User: The target is a bacterial HEPN domain-containing protein, and the binder is a nanobody, numbered sequentially rather than by an antibody scheme.

Target: MNEEAVSIWIRRAENDLKIGKDELGTEDPATDAVCFHMQQCVEKYLKAFLVFHGKEFPHSHDIALLVSLCPNIDPEFARLTEWGVDALTDYSVEEAKRAVELAEEVRGFVRKKLAQGGFALP

Starting design: QVQLQESGGGLVQAGGSLRLSCAASGSISSISTMGWYRQAPGKEREFVAGIDSDGNTVYADSVKGRFTISRDNAKNTVYLQMNSLKPEDTAVYYCAVYQKRLVGGRVLPLFFRLYWGQGTQVTVSS

A model of the two together, with the target as the first chain:
């Protein structure tokens, strides 16, 4: 268990979550920036999960590649591979809100699994 | 819409080799990660191997060192070279393709569409 590395990924993910949620709450949000930071948040939480389980992962920003290994570690992750079914056509405020919802779902799920595995969440 | 055509499955003796291919066609812009899953009778589908557009790979522990994933980006085709096959590798193998959304030349948002092939049977006899 590499608790320091897991903590670093989580802290970085939390920074991305904060930045995106703060921007979404402004009067004229940069919705593309919100979506970018939610993608970064999700990526970092998935990397935290993989590191916690001692898995090597490539230097990849492709969430699909990172998510694909997770269900073999914990089958409940299979529902995350079903994301992205709905088609969105632009960077609307609705798309940005949806991105925050998905990032928070991943956050909640990963934090639950880390706690169940004995990791002391910050 | 993305159409996937798998080939290369069949019956092989334990210790043998097979090479699976999967060609993507149709609306193939923004395809990023391509991969292989398998489903044995009475079991849930499991991830086997994946490769992103930059060539980064991930393997399930059960196949690491025996299987090799590769892709030809010009042909939008992913391959799975399966060596040292065991009876427990017997399954239907499914090609999977993830398509990312591009807006204004940027990769956003978190959403991707996952497309599945029809599956190809691999049977490894003792």
């Amino acid at each position: 268990m590499n608790e320091e590395a897991v903590s670093i990924w989580i802290r970085r993910a939390e920074n991305d979550l904060k930045i995106g949620k703060d921007e979404l709450g402004t009067e004229d949000p940069a919705t593309d920036a919100v979506c970018f930071h939610m993608q970064q948040c999700v990526e970092k939480y998935l990397k935290a999960f993989l590191v916690f389980h001692g898995k090597e992962f490539p230097h990849s920003h492709d969430i699909a590649l990172l998510v694909s290994l997770c269900p073999n570690i914990d089958p409940e992750f299979a529902r995350l591979t079903e994301w992205g079914v709905d088609a969105l056509t632009d960077y609307s405020v609705e798309e940005a809100k949806r991105a925050v919802e998905l990032a928070e779902e991943v956050r909640g799920f990963v934090r639950k699994k880390l706690a169940q595995g004995g990791f002391a969440l910050p | 819409q993305v159409q996937l055509q798998e080939s290369g499955g069949g019956l092989v003796q334990a210790g043998g080799s097979l090479r699976l291919s999967c060609a993507a066609s149709g609306s193939i812009s923004s395809i990023s990660t391509m991969g292989w899953y398998r489903q044995a009778p009475g079991k849930e589908r499991e991830f086997v191997a994946g490769i992103d557009s930059d060539g980064n790979t991930v393997y399930a522990d059960s196949v690491k060192g025996r299987f090799t994933i590769s892709r030809d980006n010009a042909k939008n085709t992913v391959y799975l070279q399966m060596n040292s096959l065991k009876p427990e590798d017997t399954a239907v193998y499914y090609c999977a393709v993830y398509q990312k959304r591009l807006v204004g030349g940027r990769v956003l948002p978190l959403f991707f569409r996952l497309y599945w092939g029809q599956g190809t049977q691999v049977t490894v006899s003792s």

How does it sit?

Advisor: Structures and outcomes here are all computed, with nothing measured. The nanobody lies against a mostly helical surface. In CDR1, S32 and T33 hydrogen-bond to target D62. In CDR2, D52 hydrogen-bonds to target S60, and V58 rests on target P58, L65 and L69. Framework F47 covers target S68 and L69, while framework D61 forms a salt bridge with target K55. CDR3 sets L110 against target M38, Q39, V42, A99 and L102, with F111 alongside.

User: Is R106V/P109T/R113K a neutral change for binding?

Advisor: No, it is predicted to be beneficial, and this design becomes the parent. P109 only grazes target Q39. Threonine brings a hydroxyl and a backbone NH, both absent from proline, and hydrogen-bonds to target Q39 and the backbone of target H61 and I63. V106 trades a salt bridge with target D32 for packing on target F36, and K113 reaches target V85. The new hydrogen bonds may matter most, but no edit is isolated.

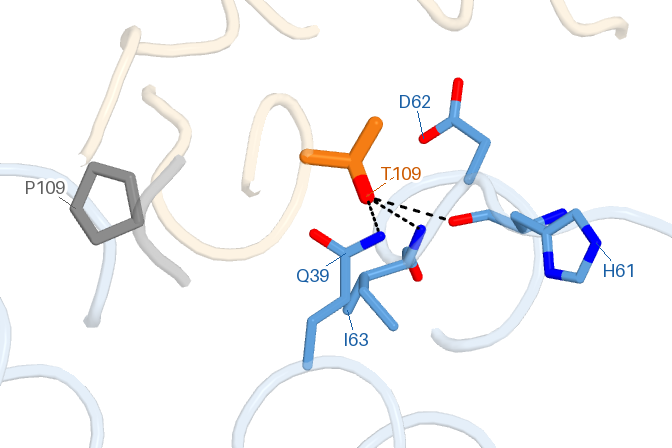
P109T near target Q39, H61, D62 and I63, with the old side chain gray and overlaid on the new pose, the new one orange and the target blue. Here and below, any dashes link polar atoms that lie close in one sampled model; only those that persist from model to model count as bonds in the text.

User: Choose one label for D52Y/L108F/F112L: beneficial, detrimental or neutral.

Advisor: Strongly detrimental, by prediction. In the parent, D52 hydrogen-bonds to target S60, L108 skims target Q39, and F112 lies on target I63, A64 and T81. The variant cannot be placed reliably, so its contacts offer no explanation.

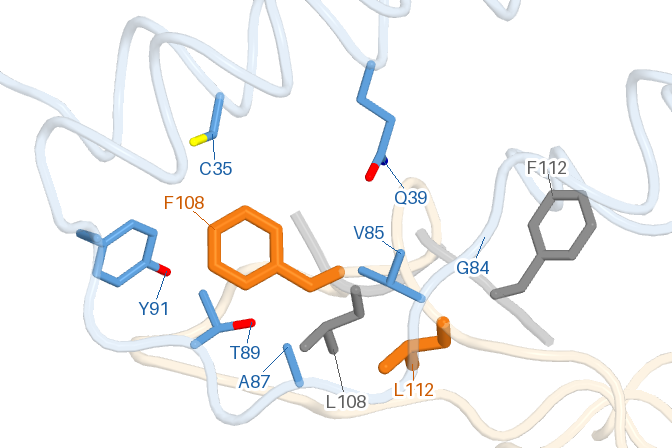
F112L and L108F with target C35, Q39, V85 and Y91.

User: Should R101Y/T109V/L114D be considered a downgrade from the parent?

Advisor: Yes, a large predicted downgrade. The parent's R101 and L114 touch target L88 and T81 respectively. Valine keeps T109's shape without its hydroxyl, and aspartate puts a charge where leucine packs. Either could be costly, but the modelled pose is too uncertain to tell.

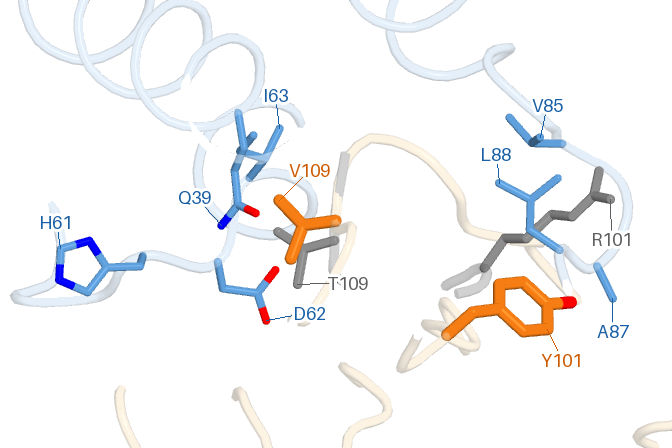
T109V and R101Y with target Q39, H61, I63 and L88.

User: I'm worried T33V/Y59R/L110Q might wreck binding. Should I be?

Advisor: Yes, binding is predicted to worsen sharply. L110 fills a largely hydrophobic pocket, whereas Q110 retains only target Q39, and a polar amide probably suits that space poorly. V33 still packs but loses threonine's hydrogen bonds to target D62 and L65. Binder position 59 stays marginal with either residue.

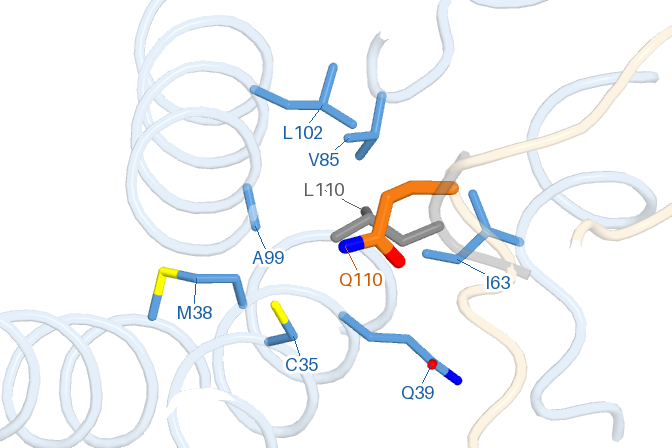
L110Q with target M38, Q39, A99 and L102.

User: Does Y98R/V106R/T109L leave binding unchanged?

Advisor: No, the predicted effect is detrimental. L109 keeps the backbone hydrogen bond to target Q39 but loses threonine's others, including those to target H61 and I63. The new arginines at 98 and 106 touch target A64 and F36, just as their predecessors do, which makes the missing hydroxyl a plausible cause.

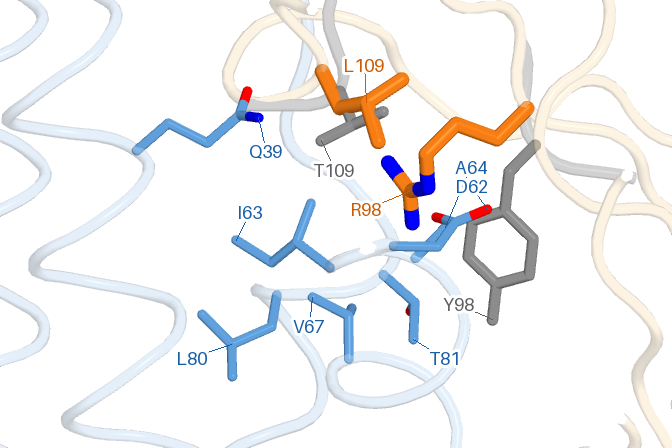
T109L and Y98R with target Q39, D62, I63 and A64.

User: Which label fits N56D/T109F/F111H: beneficial, detrimental or neutral?

Advisor: Detrimental, in the prediction. F109 packs on target V42 and I63 without any of threonine's hydrogen bonds, and neighboring L110 loses target M38 and Q39. H111 hydrogen-bonds to target E95 but gives up phenylalanine's packing on target R98, A99 and L102. D56 shifts from target S60 to P58. Bulk at 109 may unseat the loop.

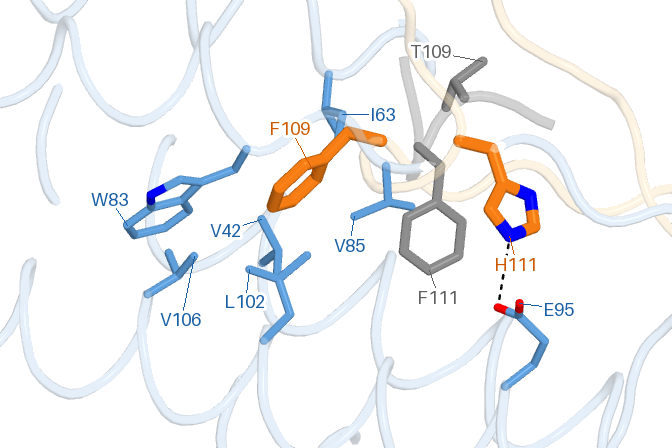
T109F and F111H with target V42, I63, E95 and L102, the old binder overlaid on the new pose.

User: Would V103N/F111L count as a step down?

Advisor: Yes, a predicted downgrade. L111 touches target L88 and L102 but loses target R98 and A99, while N103 has less contact with target E95 than valine does. Binder T109 also loses its bonds to the backbone of target H61 and I63. The broad ring at 111 may help hold the loop in place.

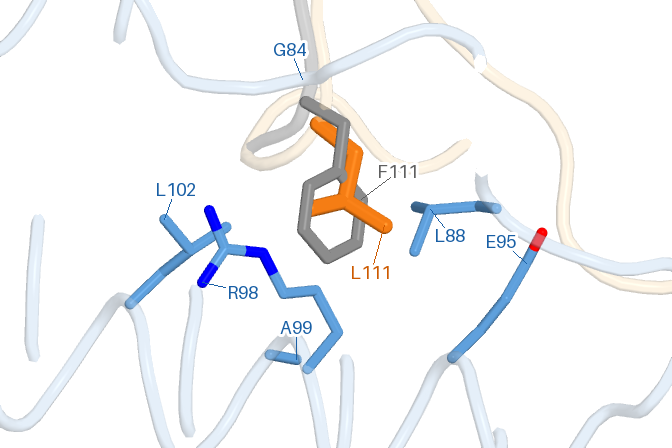
F111L with target L88, R98, A99 and L102.

User: Should I worry about T33S?

Advisor: No, it is predicted to leave binding about the same, and the parent stays. Serine keeps the hydrogen bond to target D62 while giving up threonine's contacts with target A64 and L65. Binder F47 picks up target L65. Threonine's methyl group appears dispensable.

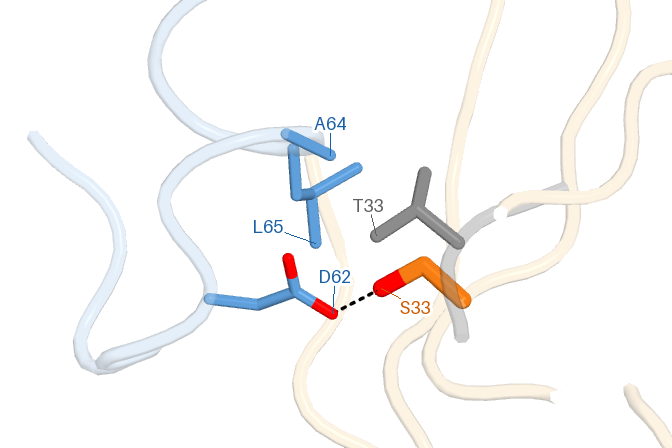
T33S with target D62, A64 and L65.

User: Is G50A/Y59M neutral?

Advisor: No, it is expected to be detrimental. Both positions lie at the fringe before and after, 50 near target L65 and 59 near target L69. Binder F112 loses target I63, but the contacts don't clearly explain the decline.

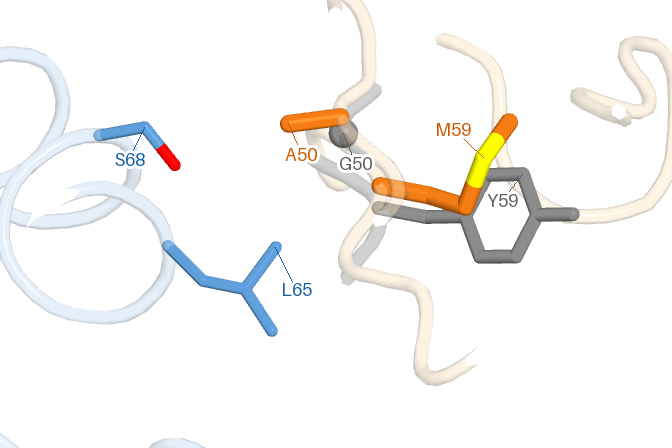
G50A and Y59M with target L65 and S68.

User: Pick a label for T109I/L110G: beneficial, detrimental or neutral.

Advisor: The prediction is detrimental. I109 merely rests on target Q39, with threonine's hydrogen bonds gone. Glycine has no side chain to fill leucine's pocket and only brushes target I63. Polar anchoring and hydrophobic packing disappear together, so their costs can't be separated.

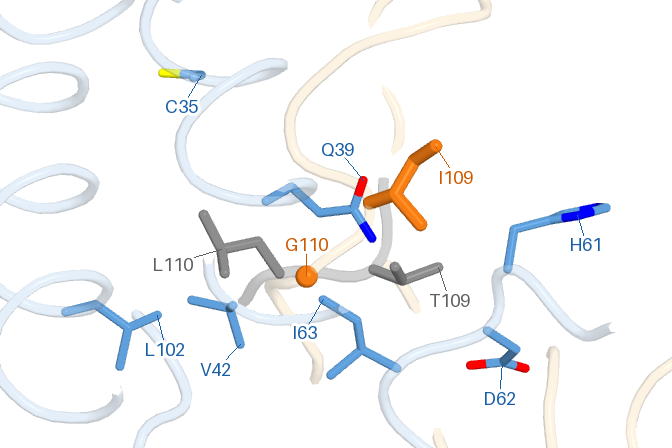
L110G and T109I with target Q39, V42, I63 and L102.

User: Is I51L/T57Y/Y98Q a downgrade from the parent?

Advisor: Yes, it is predicted to be one. Q98 keeps tyrosine's contact with target A64 and adds a hydrogen bond to its backbone, while binder positions 51 and 57 remain peripheral. However, binder S32 loses its bond to target D62, and F47 loses target L69 and N72. Those more distant losses may outweigh the gains.

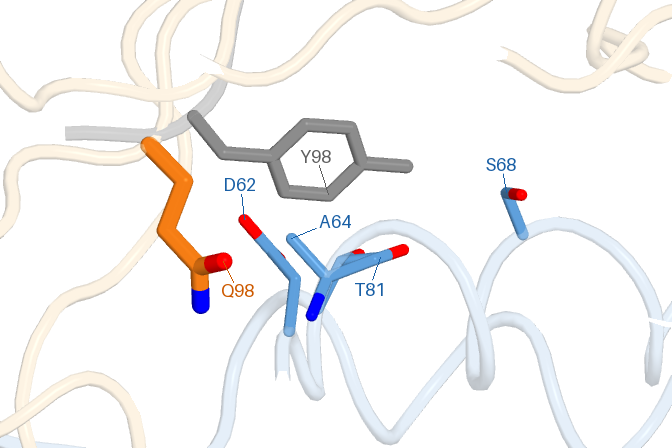
Y98Q with target D62, A64, S68 and T81.

User: Could Y98S wreck binding?

Advisor: No, it is predicted to enhance it, and this design becomes the parent. Tyrosine packs on target A64, whereas serine hardly reaches the target. The gains lie elsewhere: binder V103 meets target Y91, the V107 backbone hydrogen-bonds to target Q39, and K113 forms a salt bridge with target D86. A small side chain may give CDR3 room to settle, though the V103 and V107 contacts also occur in poorer designs.

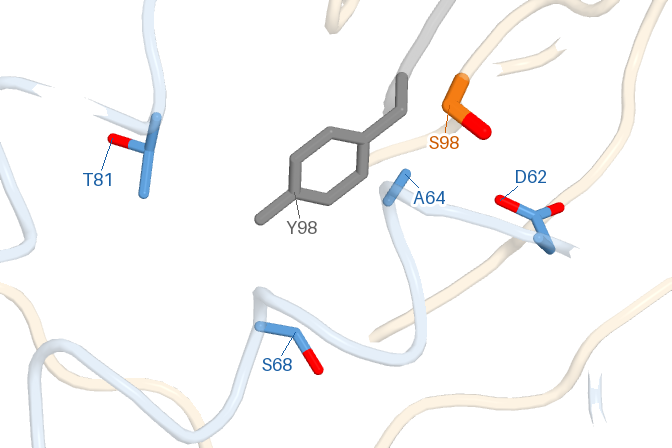
Y98S with target D62, A64, S68 and T81.

User: Is D52I/V58M a neutral change?

Advisor: No, it is modelled as detrimental. Isoleucine cannot make D52's hydrogen bond to target S60, and it largely withdraws from target L65. M58 reaches target E56 and F57 but also leaves target L65. Binder T33 and N56 lose hydrogen bonds to target D62 and H59, suggesting a looser hold on this polar loop.

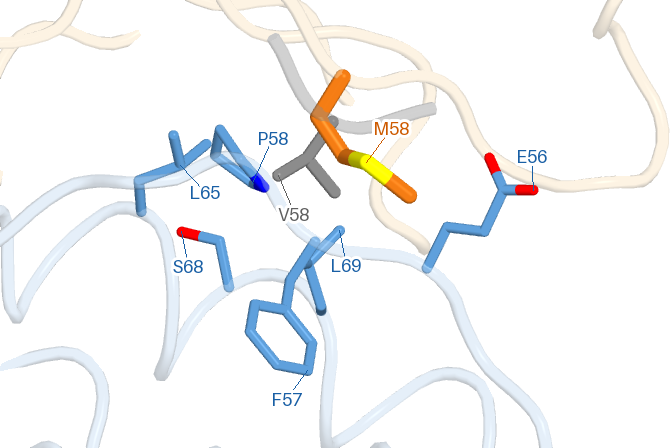
V58M with target E56, F57, P58, L65 and L69.

User: Beneficial, detrimental or neutral for S98R/V106R/T109P?

Advisor: Predicted to be severely detrimental. Proline touches target Q39 but cannot donate threonine's hydrogen bonds. R106 leaves target F36 and scarcely reaches target Y91, while position 98 again has a large side chain against target A64. The design reverses much of the chemistry carried forward so far.

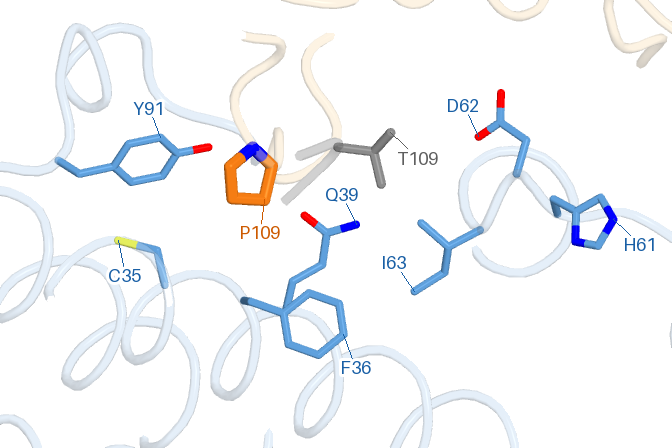
T109P with target Q39, H61, D62 and I63.

User: Should V103L/L108I/F111P be considered a downgrade?

Advisor: Yes, a steep predicted downgrade. P111 keeps target V85 and L102 but loses target L88, R98 and A99. I108 swaps target C35, Q39 and Y91 for F36, while L103 adds target D32. Even binder F47 loses target L69 and N72. Proline's small ring and constrained backbone may distort the loop, though its share is uncertain.

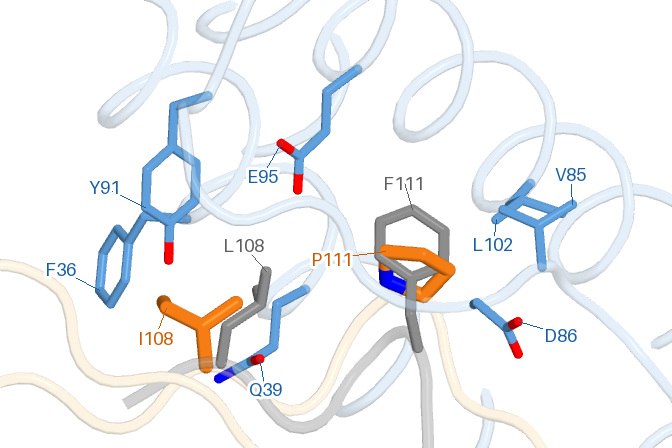
F111P and L108I with target F36, Q39, V85 and L102.

User: I'm uneasy about S32D/V103L/F112V. Should I be?

Advisor: Yes, predicted binding is far worse. In the parent, S32 hydrogen-bonds to target D62, V103 touches target Y91, and F112 covers target I63, A64 and W83. No dependable pose emerges for the variant. Aspartate might repel target D62, and valine offers less surface than phenylalanine, but both explanations are conjecture.

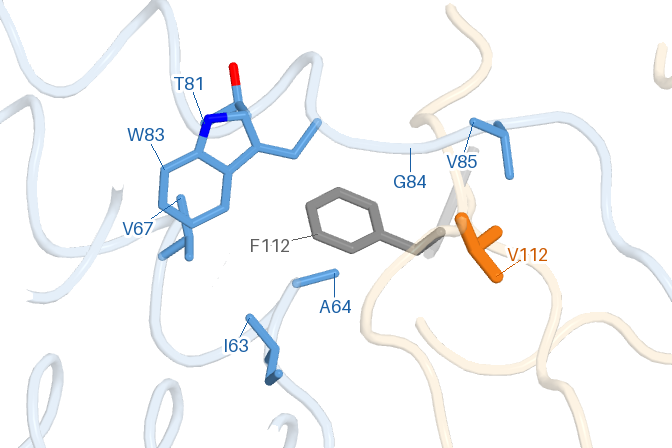
F112V with target I63, A64, V67 and W83.

User: Is T33S/V58L neutral for binding?

Advisor: No, it is predicted to be beneficial, and this design becomes the parent. L58 lets go of target P58 and stays on target L65 and L69, where leucine may fit better than valine. S33 retains only the backbone hydrogen bond to target D62. T33S alone is neutral on an earlier parent, which points toward V58L, although the contacts show no obvious gain.

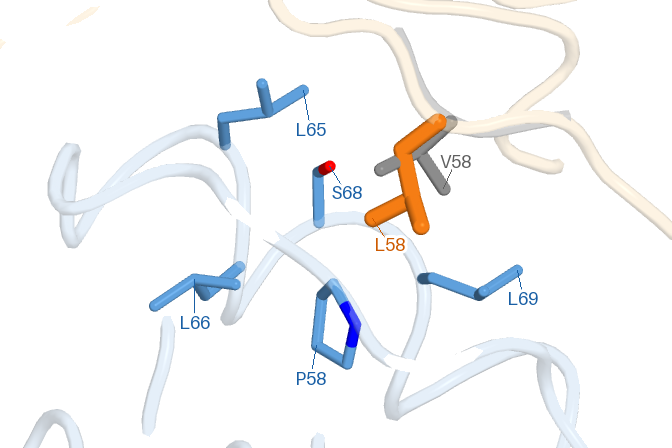
V58L with target P58, L65, S68 and L69.

User: Choose one label for V106R/T109P/L114Y: beneficial, detrimental or neutral.

Advisor: Detrimental, as computed. Unlike L114, which has no stable contact, Y114 packs on target A64 and T81 and hydrogen-bonds to target S68 and the A64 backbone. But P109 forfeits the bonds to target Q39 and I63, and binder L108 loses target C35 and Q39. Position 106 is marginal either way. Tyrosine's gains apparently fail to cover the losses around 109.

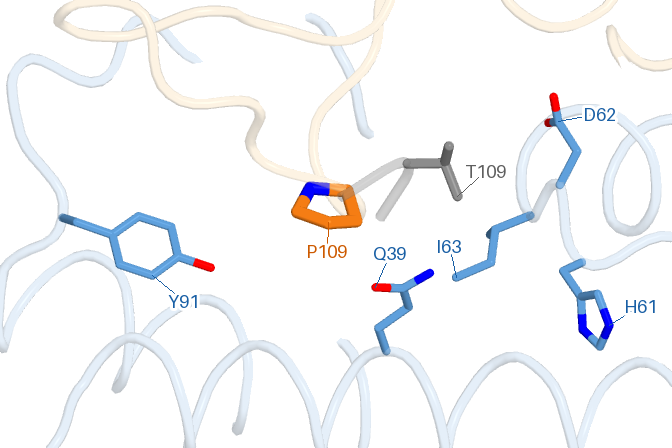
T109P with target Q39, H61, I63 and Y91.

User: Which design is best overall?

Advisor: The one carrying T33S/V58L/Y98S/R106V/P109T/R113K. Its predicted binding is far better than the starting design's, and its interface is modelled with confidence.

Final design: QVQLQESGGGLVQAGGSLRLSCAASGSISSISSMGWYRQAPGKEREFVAGIDSDGNTLYADSVKGRFTISRDNAKNTVYLQMNSLKPEDTAVYYCAVSQKRLVGGVVLTLFFKLYWGQGTQVTVSS

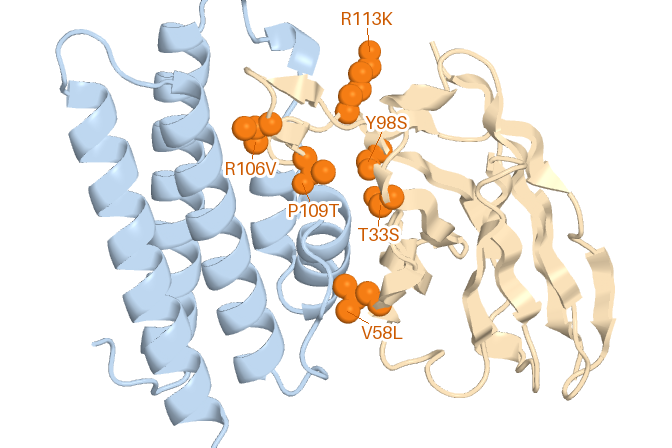
The whole final complex, with the target pale blue, the binder pale orange and side chains that differ from the start as orange spheres.

User: What does this target want from a binder?

Advisor: The predictions favor a CDR3 that pairs a polar anchor with hydrophobic packing. Threonine at 109 hydrogen-bonds to target Q39 and the I63 backbone. Leucine at 110 fills the pocket around target M38, V42, W83, A99 and L102. Phenylalanines at 111 and 112 cover target L88, R98 and L102 on one side and I63, A64, V67 and W83 on the other. Nearby, binder position 98 does best with a small serine.

Outside CDR3, they favor small polar residues at 32, 33 and 52 facing target D62 and S60, with F47 and L58 over target L65 and L69. Salt bridges join binder D61 to target K55 and binder R101 to target E95, though neither is tested alone.

They disfavor proline or hydrophobic replacements at 109, glutamine or glycine at 110, smaller residues at 111 and 112, and loss of the aspartate at 52. These warnings all come from combined edits, so they are firmest where the pattern repeats, as at binder positions 109 and 111.